Client: The target is arsenate reductase from Polynucleobacter: MITLYHNTKCKTSRDTLEILENSGEPHQVVLYLTTPPSEAELRHIIKATGGSVRDILRQKGTPFEELDLGNPQWSDEDLIGFMLQHPILMNRPIAINGNQGALCRPPEKILDLLS

The starting nanobody is: QVQLQESGGGLEQPGGSLRLSCATSGVDMTGLTMGWYRQAPGKQRELVATFLGDRGTAYADFVEGRFTISRDNAKNTVYLQMNGLRPEDTAVYYCHAVSVDVEIERVDSYWGQGTQVTVSS

Here is the predicted structure of the unmutated complex.
């Protein structure tokens, strides 16, 4: 079962969903801006995508600059807190299959998660 | 219109304390991410402390446990308790508020006028 964390306004996210739908793979779609991940879900996402919070941290179109999040002083715990407060800071799309995950940029990375 | 008004700055000796206040008006404070920034002469504005919604707070490393951010929602006021003041804390301190509209992906940032904190050397 693949979970896709999806933003309908993002072309990369829409393209990724199209690939997933065409694959026939069992999946669910989470509109994470309206149904934000819990803390446990976000920590799982980070672990599954390689363990780097900054690798899934979105900059453009978010309060990244206003909150000075590029500053290396912020710990992973701080960044997780900011992302829970502002789900828009989560980069997209992210696909999770059990303990494996990927930021699907480019969209074709979702193919690595198919059974 | 959203307005932020800081107060409580002043001159203090090293090791002293100050309590800054930020009164908000024109908006329900619960819809905003609020915090404190500072700017020393010739330096970039830097984050001091911020709320992370209901999850807690975040502090810059240089705070080193000396400052505490708090709020009183009934009074629409955010505070910064500053203890153990040092000469390098000398700066203008600004209250800051961020609102995010996820539907149009718009970030709005609001700043107060600032309050001067001066710690003698």
């Amino acid at each position: 079962m693949i979970t896709l964390y999806h933003n309908t306004k993002c072309k990369t996210s829409r393209d990724t969903l199209e690939i997933l739908e065409n694959s026939g793979e069992p999946h669910q779609v989470v509109l994470y801006l309206t149904t934000p991940p819990s803390e446990a879900e976000l920590r799982h996402i980070i672990k599954a995508t390689g363990g780097s919070v900054r690798d899934i941290l979105r900059q453009k179109g978010t309060p990244f600059e206003e909150l000075d999040l590029g500053n290396p002083q912020w710990s992973d715990e701080d960044l997780i807190g900011f992302m829970l407060q502002h789900p828009i800071l989560m980069n997209r799309p992210i696909a999770i299959n059990g303990n494996q995950g990927a930021l699907c940029r480019p969209p074709e990375k979702i193919l690595d998660l198919l059974s | 219109q959203v307005q932020l008004q800081e107060s409580g700055g002043g001159l203090e000796q090293p090791g002293g304390s100050l309590r800054l206040s930020c009164a908000t008006s024109g908006v329900d404070m619960t819809g905003l991410t609020m915090g404190w920034y500072r700017q020393a002469p010739g330096k970039q504005r830097e984050l001091v402390a911020t709320f992370l919604g209901d999850r807690g707070t975040a502090y810059a490393d240089f705070v080193e446990g000396r400052f505490t951010i708090s709020r009183d929602n009934a009074k629409n006021t955010v505070y910064l308790q500053m203890n153990g003041l040092r000469p390098e804390d000398t700066a203008v301190y600004y209250c800051h508020a961020v609102s995010v509209d996820v539907e149009i992906e718009r970030v709005d940032s609001y700043w107060g006028q600032g309050t001067q904190v001066t710690v003698s050397s």

Consultant: Every structure and outcome here is a computed prediction, with no binding measurements behind it.

Client: Numbering sequentially along each chain, the first step is Gly31Asp+Val107Ile. The binder's Gly31, in CDR1, has no steady target contact, while Val107, in CDR3, rests against the target's Thr62 and Pro63. Does this make the binder stick better?

Consultant: No, predicted binding stays roughly where it is, so the starting design remains the running best. Ile107 keeps both contacts and reaches the target's Glu66, but the binder's Val100 loses the target's Ile88. Asp31 finds no partner. There seems to be room for an extra carbon at 107, with no evident reward.

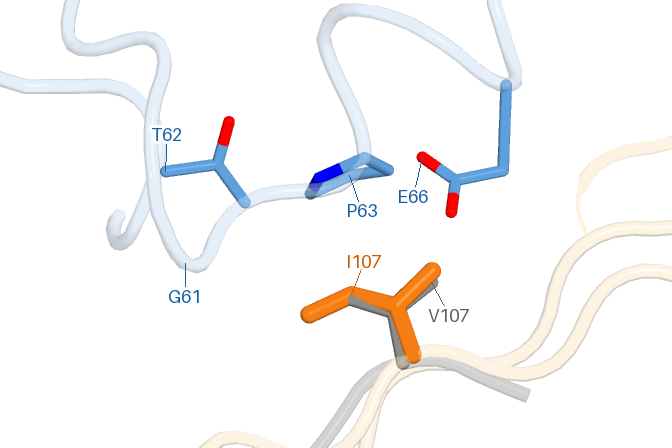
Val107Ile, with the old side chain in gray, the new one in orange, and the target's Gly61, Thr62, Pro63 and Glu66 in blue. Throughout, dashed lines are the polar contacts of just the one model drawn; only those that persist from model to model count as bonds in the text.

Client: Ile104Val shortens a CDR3 residue with no stable hold on the target. I claim this variant and the running best bind about equally. True or false?

Consultant: True, about equally in the prediction, and it isn't kept. Valine makes no lasting contact either, which probably explains why trimming a carbon matters so little.

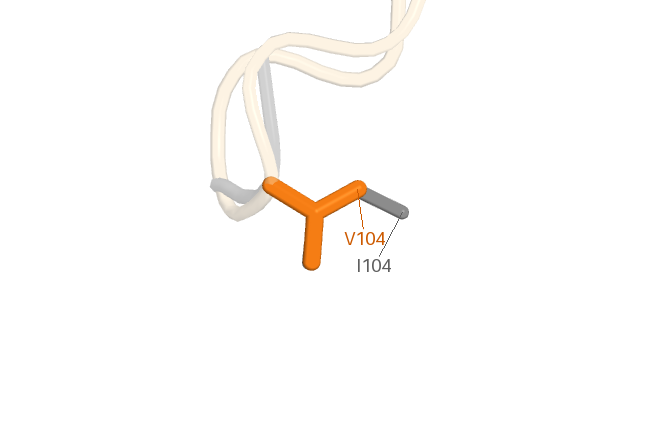
Ile104Val, with no target residue close enough to draw.

Client: Val98, in CDR3, sits against the target's Pro63. What does Val98Tyr do to predicted binding?

Consultant: Improvement. This becomes the running best. Tyr98 keeps Pro63, spreads onto the target's Glu66, Leu67 and His86, and hydrogen-bonds to His86. The binder's Leu47 also reaches Leu67. In exchange, the binder's Thr33 loses its hydrogen bonds to the target's Gln85 and His86, and its Leu52 leaves the target's Gly81. The broad ring probably covers enough extra surface to outweigh those losses.

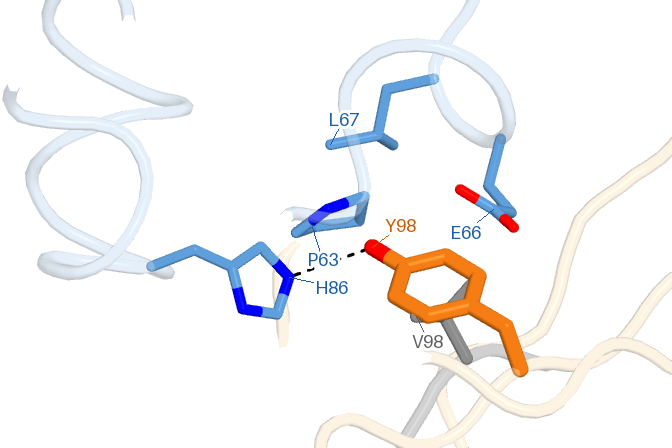
Val98Tyr beside the target's Pro63, Glu66, Leu67 and His86.

Client: Thr57, in CDR2, makes no consistent target contact. True or false: Thr57Ser makes the nanobody a weaker binder.

Consultant: False, it is predicted to become stronger, and Ser57 joins Tyr98 in the running best. Serine has no steady contact either. The binder's Thr50 now touches the target's Leu67, but the contacts don't clearly explain the gain.

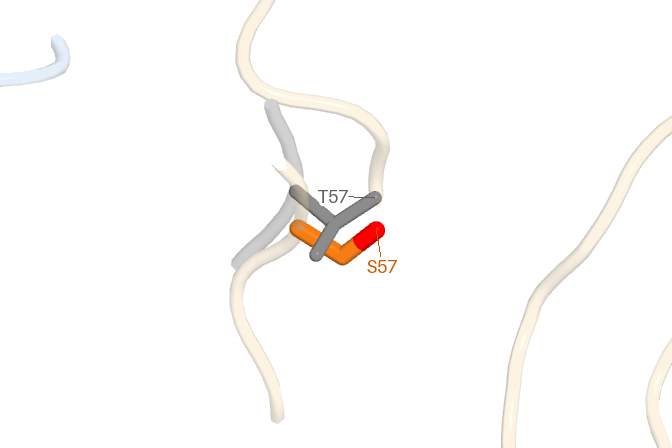
Thr57Ser, with no target residue near enough to show.

Client: The binder's Tyr98 touches the target's Pro63, Glu66, Leu67 and His86, hydrogen-bonding to the last; Val102, also in CDR3, has no regular partner. Is Tyr98His+Val102Tyr an upgrade over the running best?

Consultant: No, it's a predicted downgrade, and both are dropped. His98 loses Glu66 and the hydrogen bond, and the binder's Leu47 and Thr50 leave Leu67. Tyr102 gains the target's Leu33 and Ile88, and the binder's Gly53 backbone bonds to the target's Gln85, so new contacts alone don't guarantee progress. A smaller, more polar ring may suit position 98 less well, though Tyr102 could share the blame.

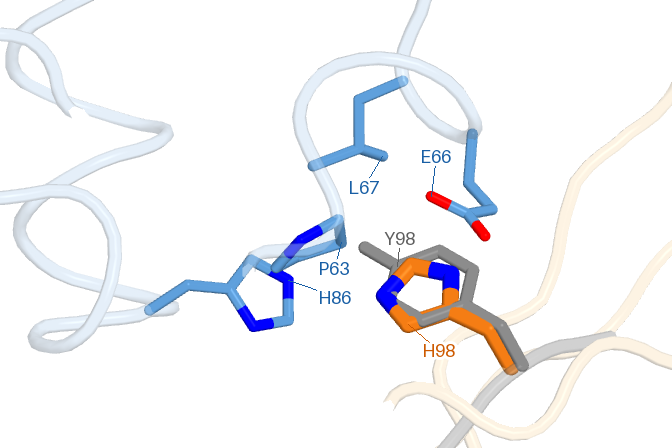
Tyr98His beside the target's Pro63, Glu66, Leu67 and His86.

Client: Gly31Arg+Tyr98Phe replaces the unengaged CDR1 glycine and that same tyrosine, with its packing and its hydrogen bond to the target's His86. Tell me whether this affects binding.

Consultant: It seems to: modelled binding improves, and both enter the running best. Phe98 still covers the target's Pro63, Glu66, Leu67 and His86 without the hydrogen bond, suggesting that the ring matters more than the hydroxyl. The binder's Leu47 and Thr50 again lose Leu67, so those contacts look dispensable. Arg31 has no steady partner, but neither replacement can take the credit alone.

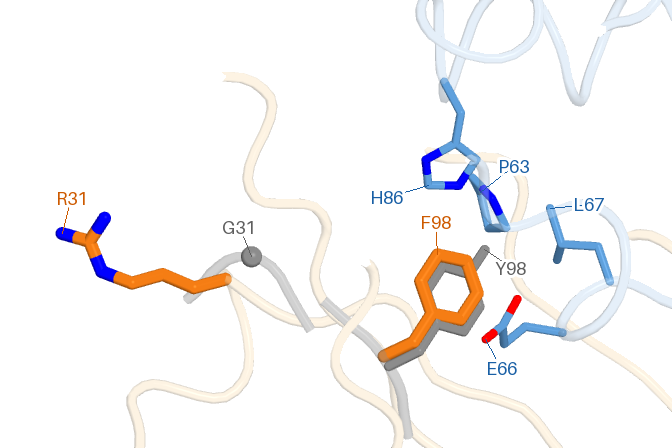
Tyr98Phe and Gly31Arg, with the target's Pro63, Glu66, Leu67 and His86.

Client: Thr30, in CDR1, has no lasting contact with the target. Does Thr30Ser make the binder stick better?

Consultant: No, computed binding stays about where it is, and threonine is retained. Ser30 is equally unengaged, so the missing methyl group probably costs the interface nothing.

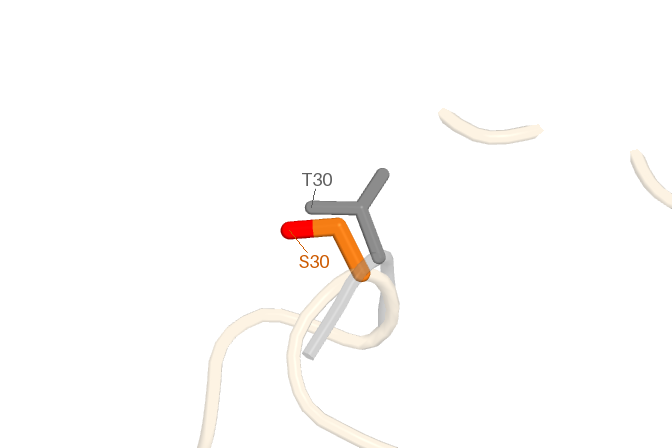
Thr30Ser, with no target residue within drawing range.

Client: Thr50, in CDR2, lies against the target's Phe82, and Val100, in CDR3, against the target's Pro63 and Ile88. True or false: Thr50Ala+Val100Trp and the running best bind about equally.

Consultant: False; the variant is predicted to bind far worse and is discarded. Ala50 only grazes Phe82. Trp100 keeps Ile88 but trades Pro63 for the target's Leu33. Other contacts shift too: the binder's Leu47 moves from the target's Asp68 to Leu67, and its Tyr37 replaces Val107 in packing against the target's Glu66. Too little side chain at 50, too much at 100, or both could be responsible.

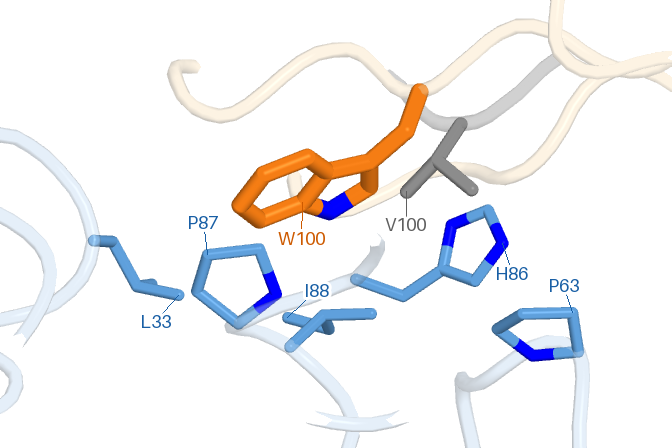
Val100Trp among the target's Leu33, Pro63, His86, Pro87 and Ile88.

Client: Ser99, in CDR3, has no steady target partner. Give me a verdict on the predicted effect of Ser99Thr.

Consultant: None. Serine stays. Thr99 doesn't engage the target either, although both its neighbours do, so the added methyl group apparently has nothing to contribute.

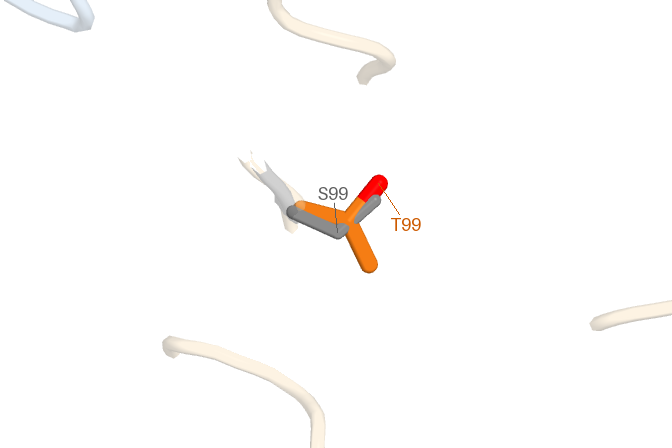
Ser99Thr, with no target residue close enough to appear.

Client: Asp54, in CDR2, just brushes the target's Gln85, and the binder's Val107 now rests on the target's Thr62, Pro63 and Glu66. True or false: Asp54Lys+Val107Phe weakens binding.

Consultant: True, it becomes much weaker in the prediction, and neither is kept. Lys54 still only brushes Gln85, and Phe107 touches the same residues as valine. However, the binder's Phe98 loses Glu66 and its Val100 loses Pro63. I infer that a ring at 107 crowds its CDR3 neighbours, though this step can't separate that from the charge reversal at 54.

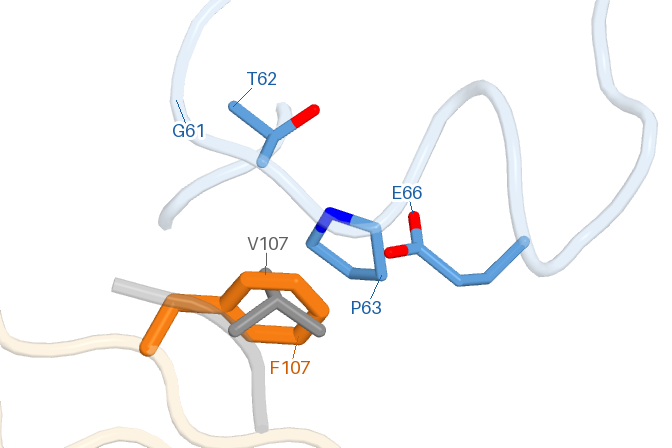
Val107Phe beside the target's Gly61, Thr62, Pro63 and Glu66.

Client: Gly53, in CDR2, hydrogen-bonds through its backbone to the target's Gln85. Glu105, in CDR3, has a hydrogen bond to the target's Asn7, a salt bridge to its Arg58 and packing against its Ile88. Is Gly53Arg+Glu105Asp an upgrade?

Consultant: No, it's modelled as a downgrade, so the running best stands. The shorter Asp105 holds the salt bridge but loses Asn7 and Ile88. Arg53 keeps the backbone bond, while the binder's Arg55 leaves the target's Leu84 and pairs with its Glu77. The cost could come from reduced reach at 105 or from replacing a flexible glycine in CDR2.

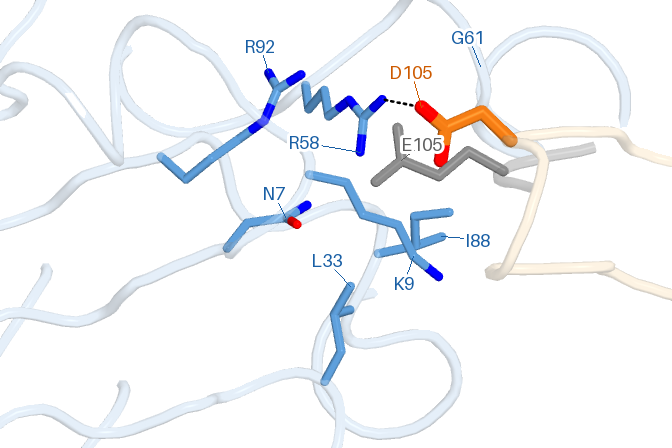
Glu105Asp with nearby target residues, including Asn7, Arg58 and Ile88.

Client: Val107Ala, on its own, changes the binder valine lying on the target's Thr62, Pro63 and Glu66. Does it affect binding?

Consultant: It seems to: predicted binding weakens sharply, and valine stays. Ala107 reaches only Pro63, and the binder's Leu47 loses the target's Asp68. With just one replacement, the cost is traceable to this position. Valine's two methyl branches probably fill space against the target that alanine leaves open.

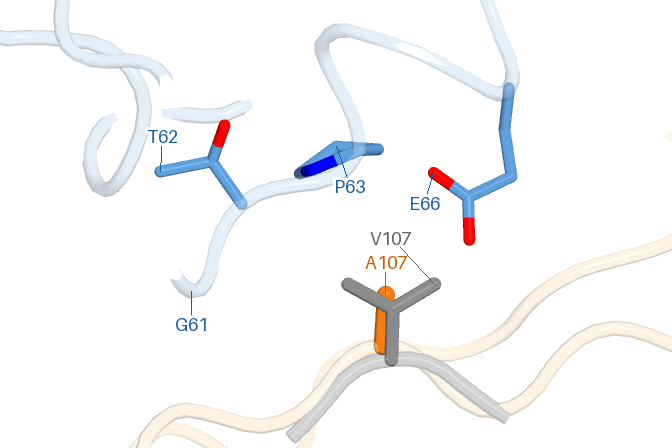
Val107Ala beside the target's Gly61, Thr62, Pro63 and Glu66.

Client: Gly53Ser+Glu105Tyr changes the binder glycine bonded to the target's Gln85 and the glutamate engaging the target's Asn7, Arg58 and Ile88. Does the binder stick better?

Consultant: No, it is expected to bind far worse, and the pair is dropped. Ser53 keeps the backbone bond and adds packing against Gln85. Tyr105 still bonds to Asn7 and touches Ile88, but lies against Arg58 without a salt bridge. Losing that charge pairing is a plausible cause, although tyrosine's bulk or the loss of glycine may contribute.

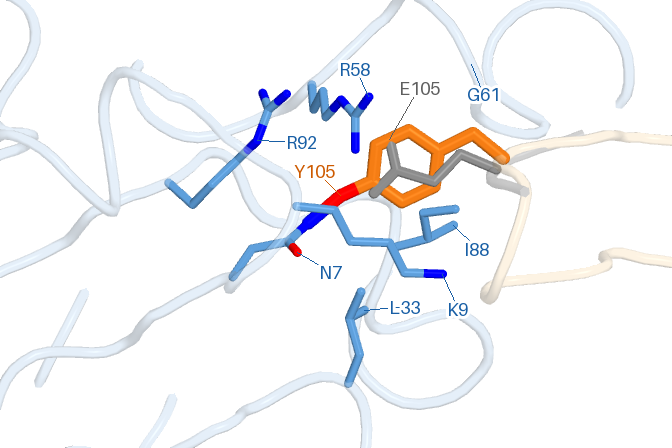
Glu105Tyr with nearby target residues, including Asn7, Arg58 and Ile88.

Client: Met29, in CDR1, has no consistent target contact. I claim Met29Phe binds about as well as the running best. True or false?

Consultant: True, the two are predicted to bind about equally, and methionine stays. Phe29 finds no partner either; an aromatic ring seems to offer little without target surface to lie on.

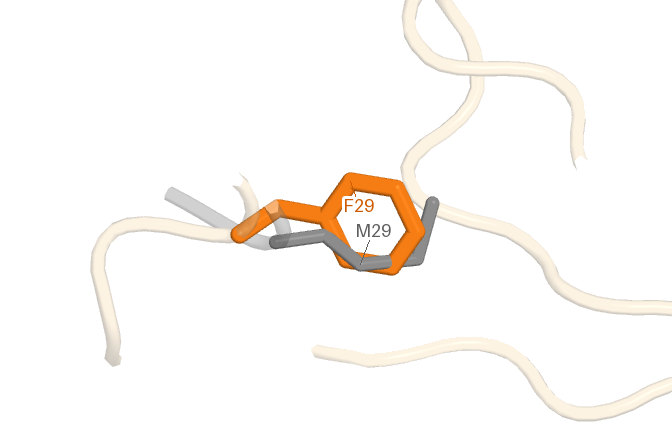
Met29Phe, with no target residue near enough to draw.

Client: The binder's Asp54 only skims the target's Gln85. What is the computed consequence of Asp54Arg?

Consultant: None. It isn't carried forward, and Arg54 makes no steady contact. Since a positive charge is tolerated here, Phe107 becomes the likelier culprit in Asp54Lys+Val107Phe, though arginine and lysine aren't identical.

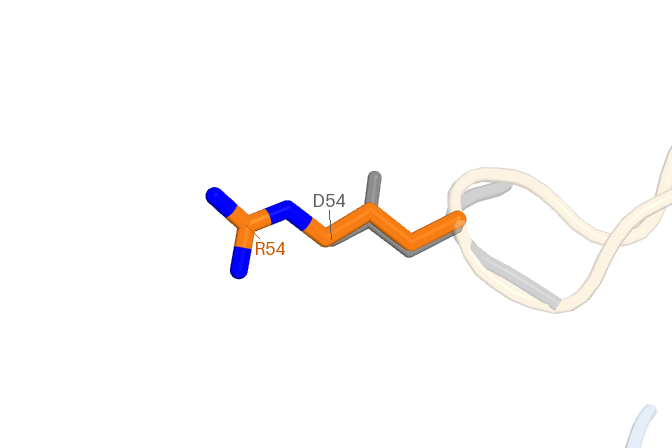
Asp54Arg, with no target residue close enough to show.

Client: The binder's Phe98 covers the target's Pro63, Glu66, Leu67 and His86. True or false: Phe98Val, restoring the starting residue, weakens binding.

Consultant: True, predicted binding is weaker, so Phe98 stays. Valine loses His86 and scarcely reaches the others. The binder's Thr33 regains hydrogen bonds to the target's Gln85 and His86, and its Glu103 backbone bonds to the target's Lys9, yet these apparently don't compensate. This single replacement supports the value of aromatic packing at 98.

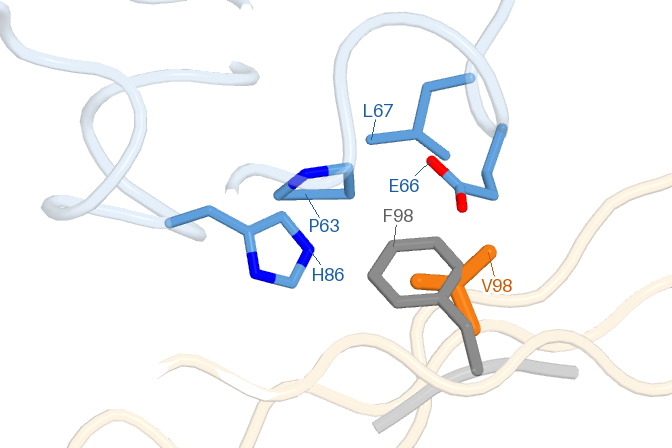
Phe98Val beside the target's Pro63, Glu66, Leu67 and His86.

Client: Tyr59, in CDR2, grazes the target's Trp74, while the binder's Glu105 engages the target's Asn7, Arg58 and Ile88. Is Tyr59Leu+Glu105Asp an upgrade?

Consultant: No, it's a sideways move in the prediction, and isn't adopted. Leu59 also grazes Trp74, and Asp105 again keeps only the Arg58 salt bridge. That suggests charge matters more than length at 105, and points toward Arg53 in the decline with Gly53Arg+Glu105Asp. Compensation remains possible, since the binder gains contacts elsewhere, including a hydrogen bond from Thr33 to the target's His86.

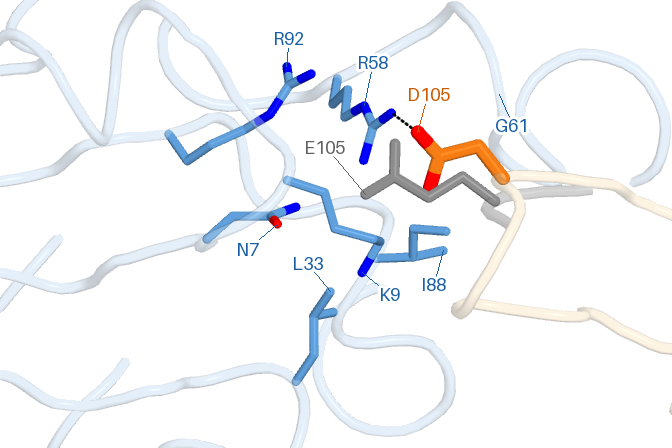
Glu105Asp amid target residues including Asn7, Lys9, Arg58 and Ile88.

Client: Tyr59Met alone replaces that binder tyrosine at the edge of the target's Trp74. Tell me whether it affects binding.

Consultant: It doesn't appear to in the prediction, so tyrosine stays. Met59 makes the same glancing contact, probably too slight for the choice of side chain to matter.

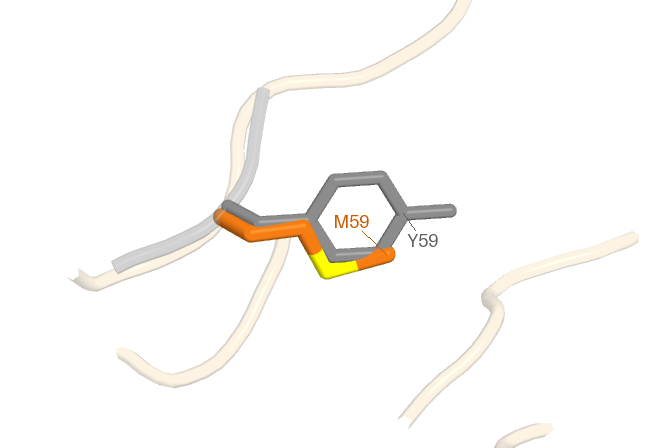
Tyr59Met, with no target residue within drawing range.

Client: Which design is best overall?

Consultant: The one carrying Gly31Arg+Thr57Ser+Val98Phe. It is predicted to bind far better than the start, with a confidently modelled interface: QVQLQESGGGLEQPGGSLRLSCATSGVDMTRLTMGWYRQAPGKQRELVATFLGDRGSAYADFVEGRFTISRDNAKNTVYLQMNGLRPEDTAVYYCHAFSVDVEIERVDSYWGQGTQVTVSS

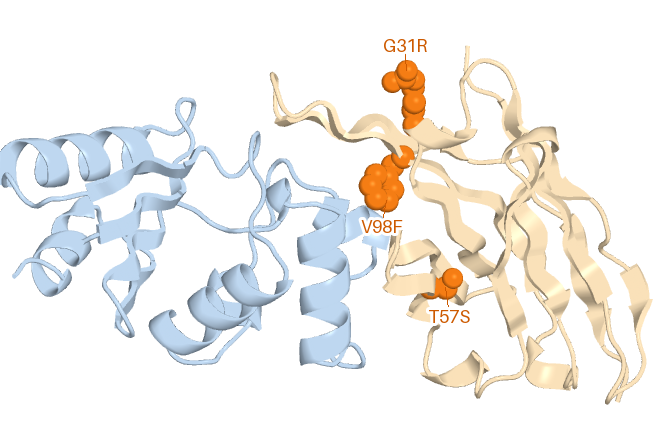
The whole final complex, with the target in pale blue, the binder in pale orange and the side chains that differ from the start as orange spheres.

Client: What does this target want from a binder?

Consultant: The predictions favor a CDR3 fitted closely around the target's Pro63. Binder position 98 does best with phenylalanine or tyrosine, whose ring also spans the target's Glu66, Leu67 and His86. Position 107 suits a medium, branched hydrophobic residue, valine or isoleucine. Position 105 appears to need a negative charge facing the target's Arg58, with glutamate also reaching its Asn7 and Ile88.

They also favor keeping the binder's Val100 against the target's Pro63 and Ile88, Thr50 against the target's Phe82, and Gly53 bonded to the target's Gln85, though that evidence comes from paired replacements. Framework residues Tyr37, Leu47 and Asp61 add contacts whose importance is untested. The binder's Ser57 helps for unclear reasons, and Arg31's own contribution is unknown.

The predictions argue against valine at 98 and alanine at 107 and, less certainly, against histidine at 98, alanine at 50, bulky rings at 100, 105 or 107, and replacing Gly53. The replacements tried at binder positions 29, 30, 59, 99 and 104, like arginine at 54, make little or no target contact and leave predicted binding about the same.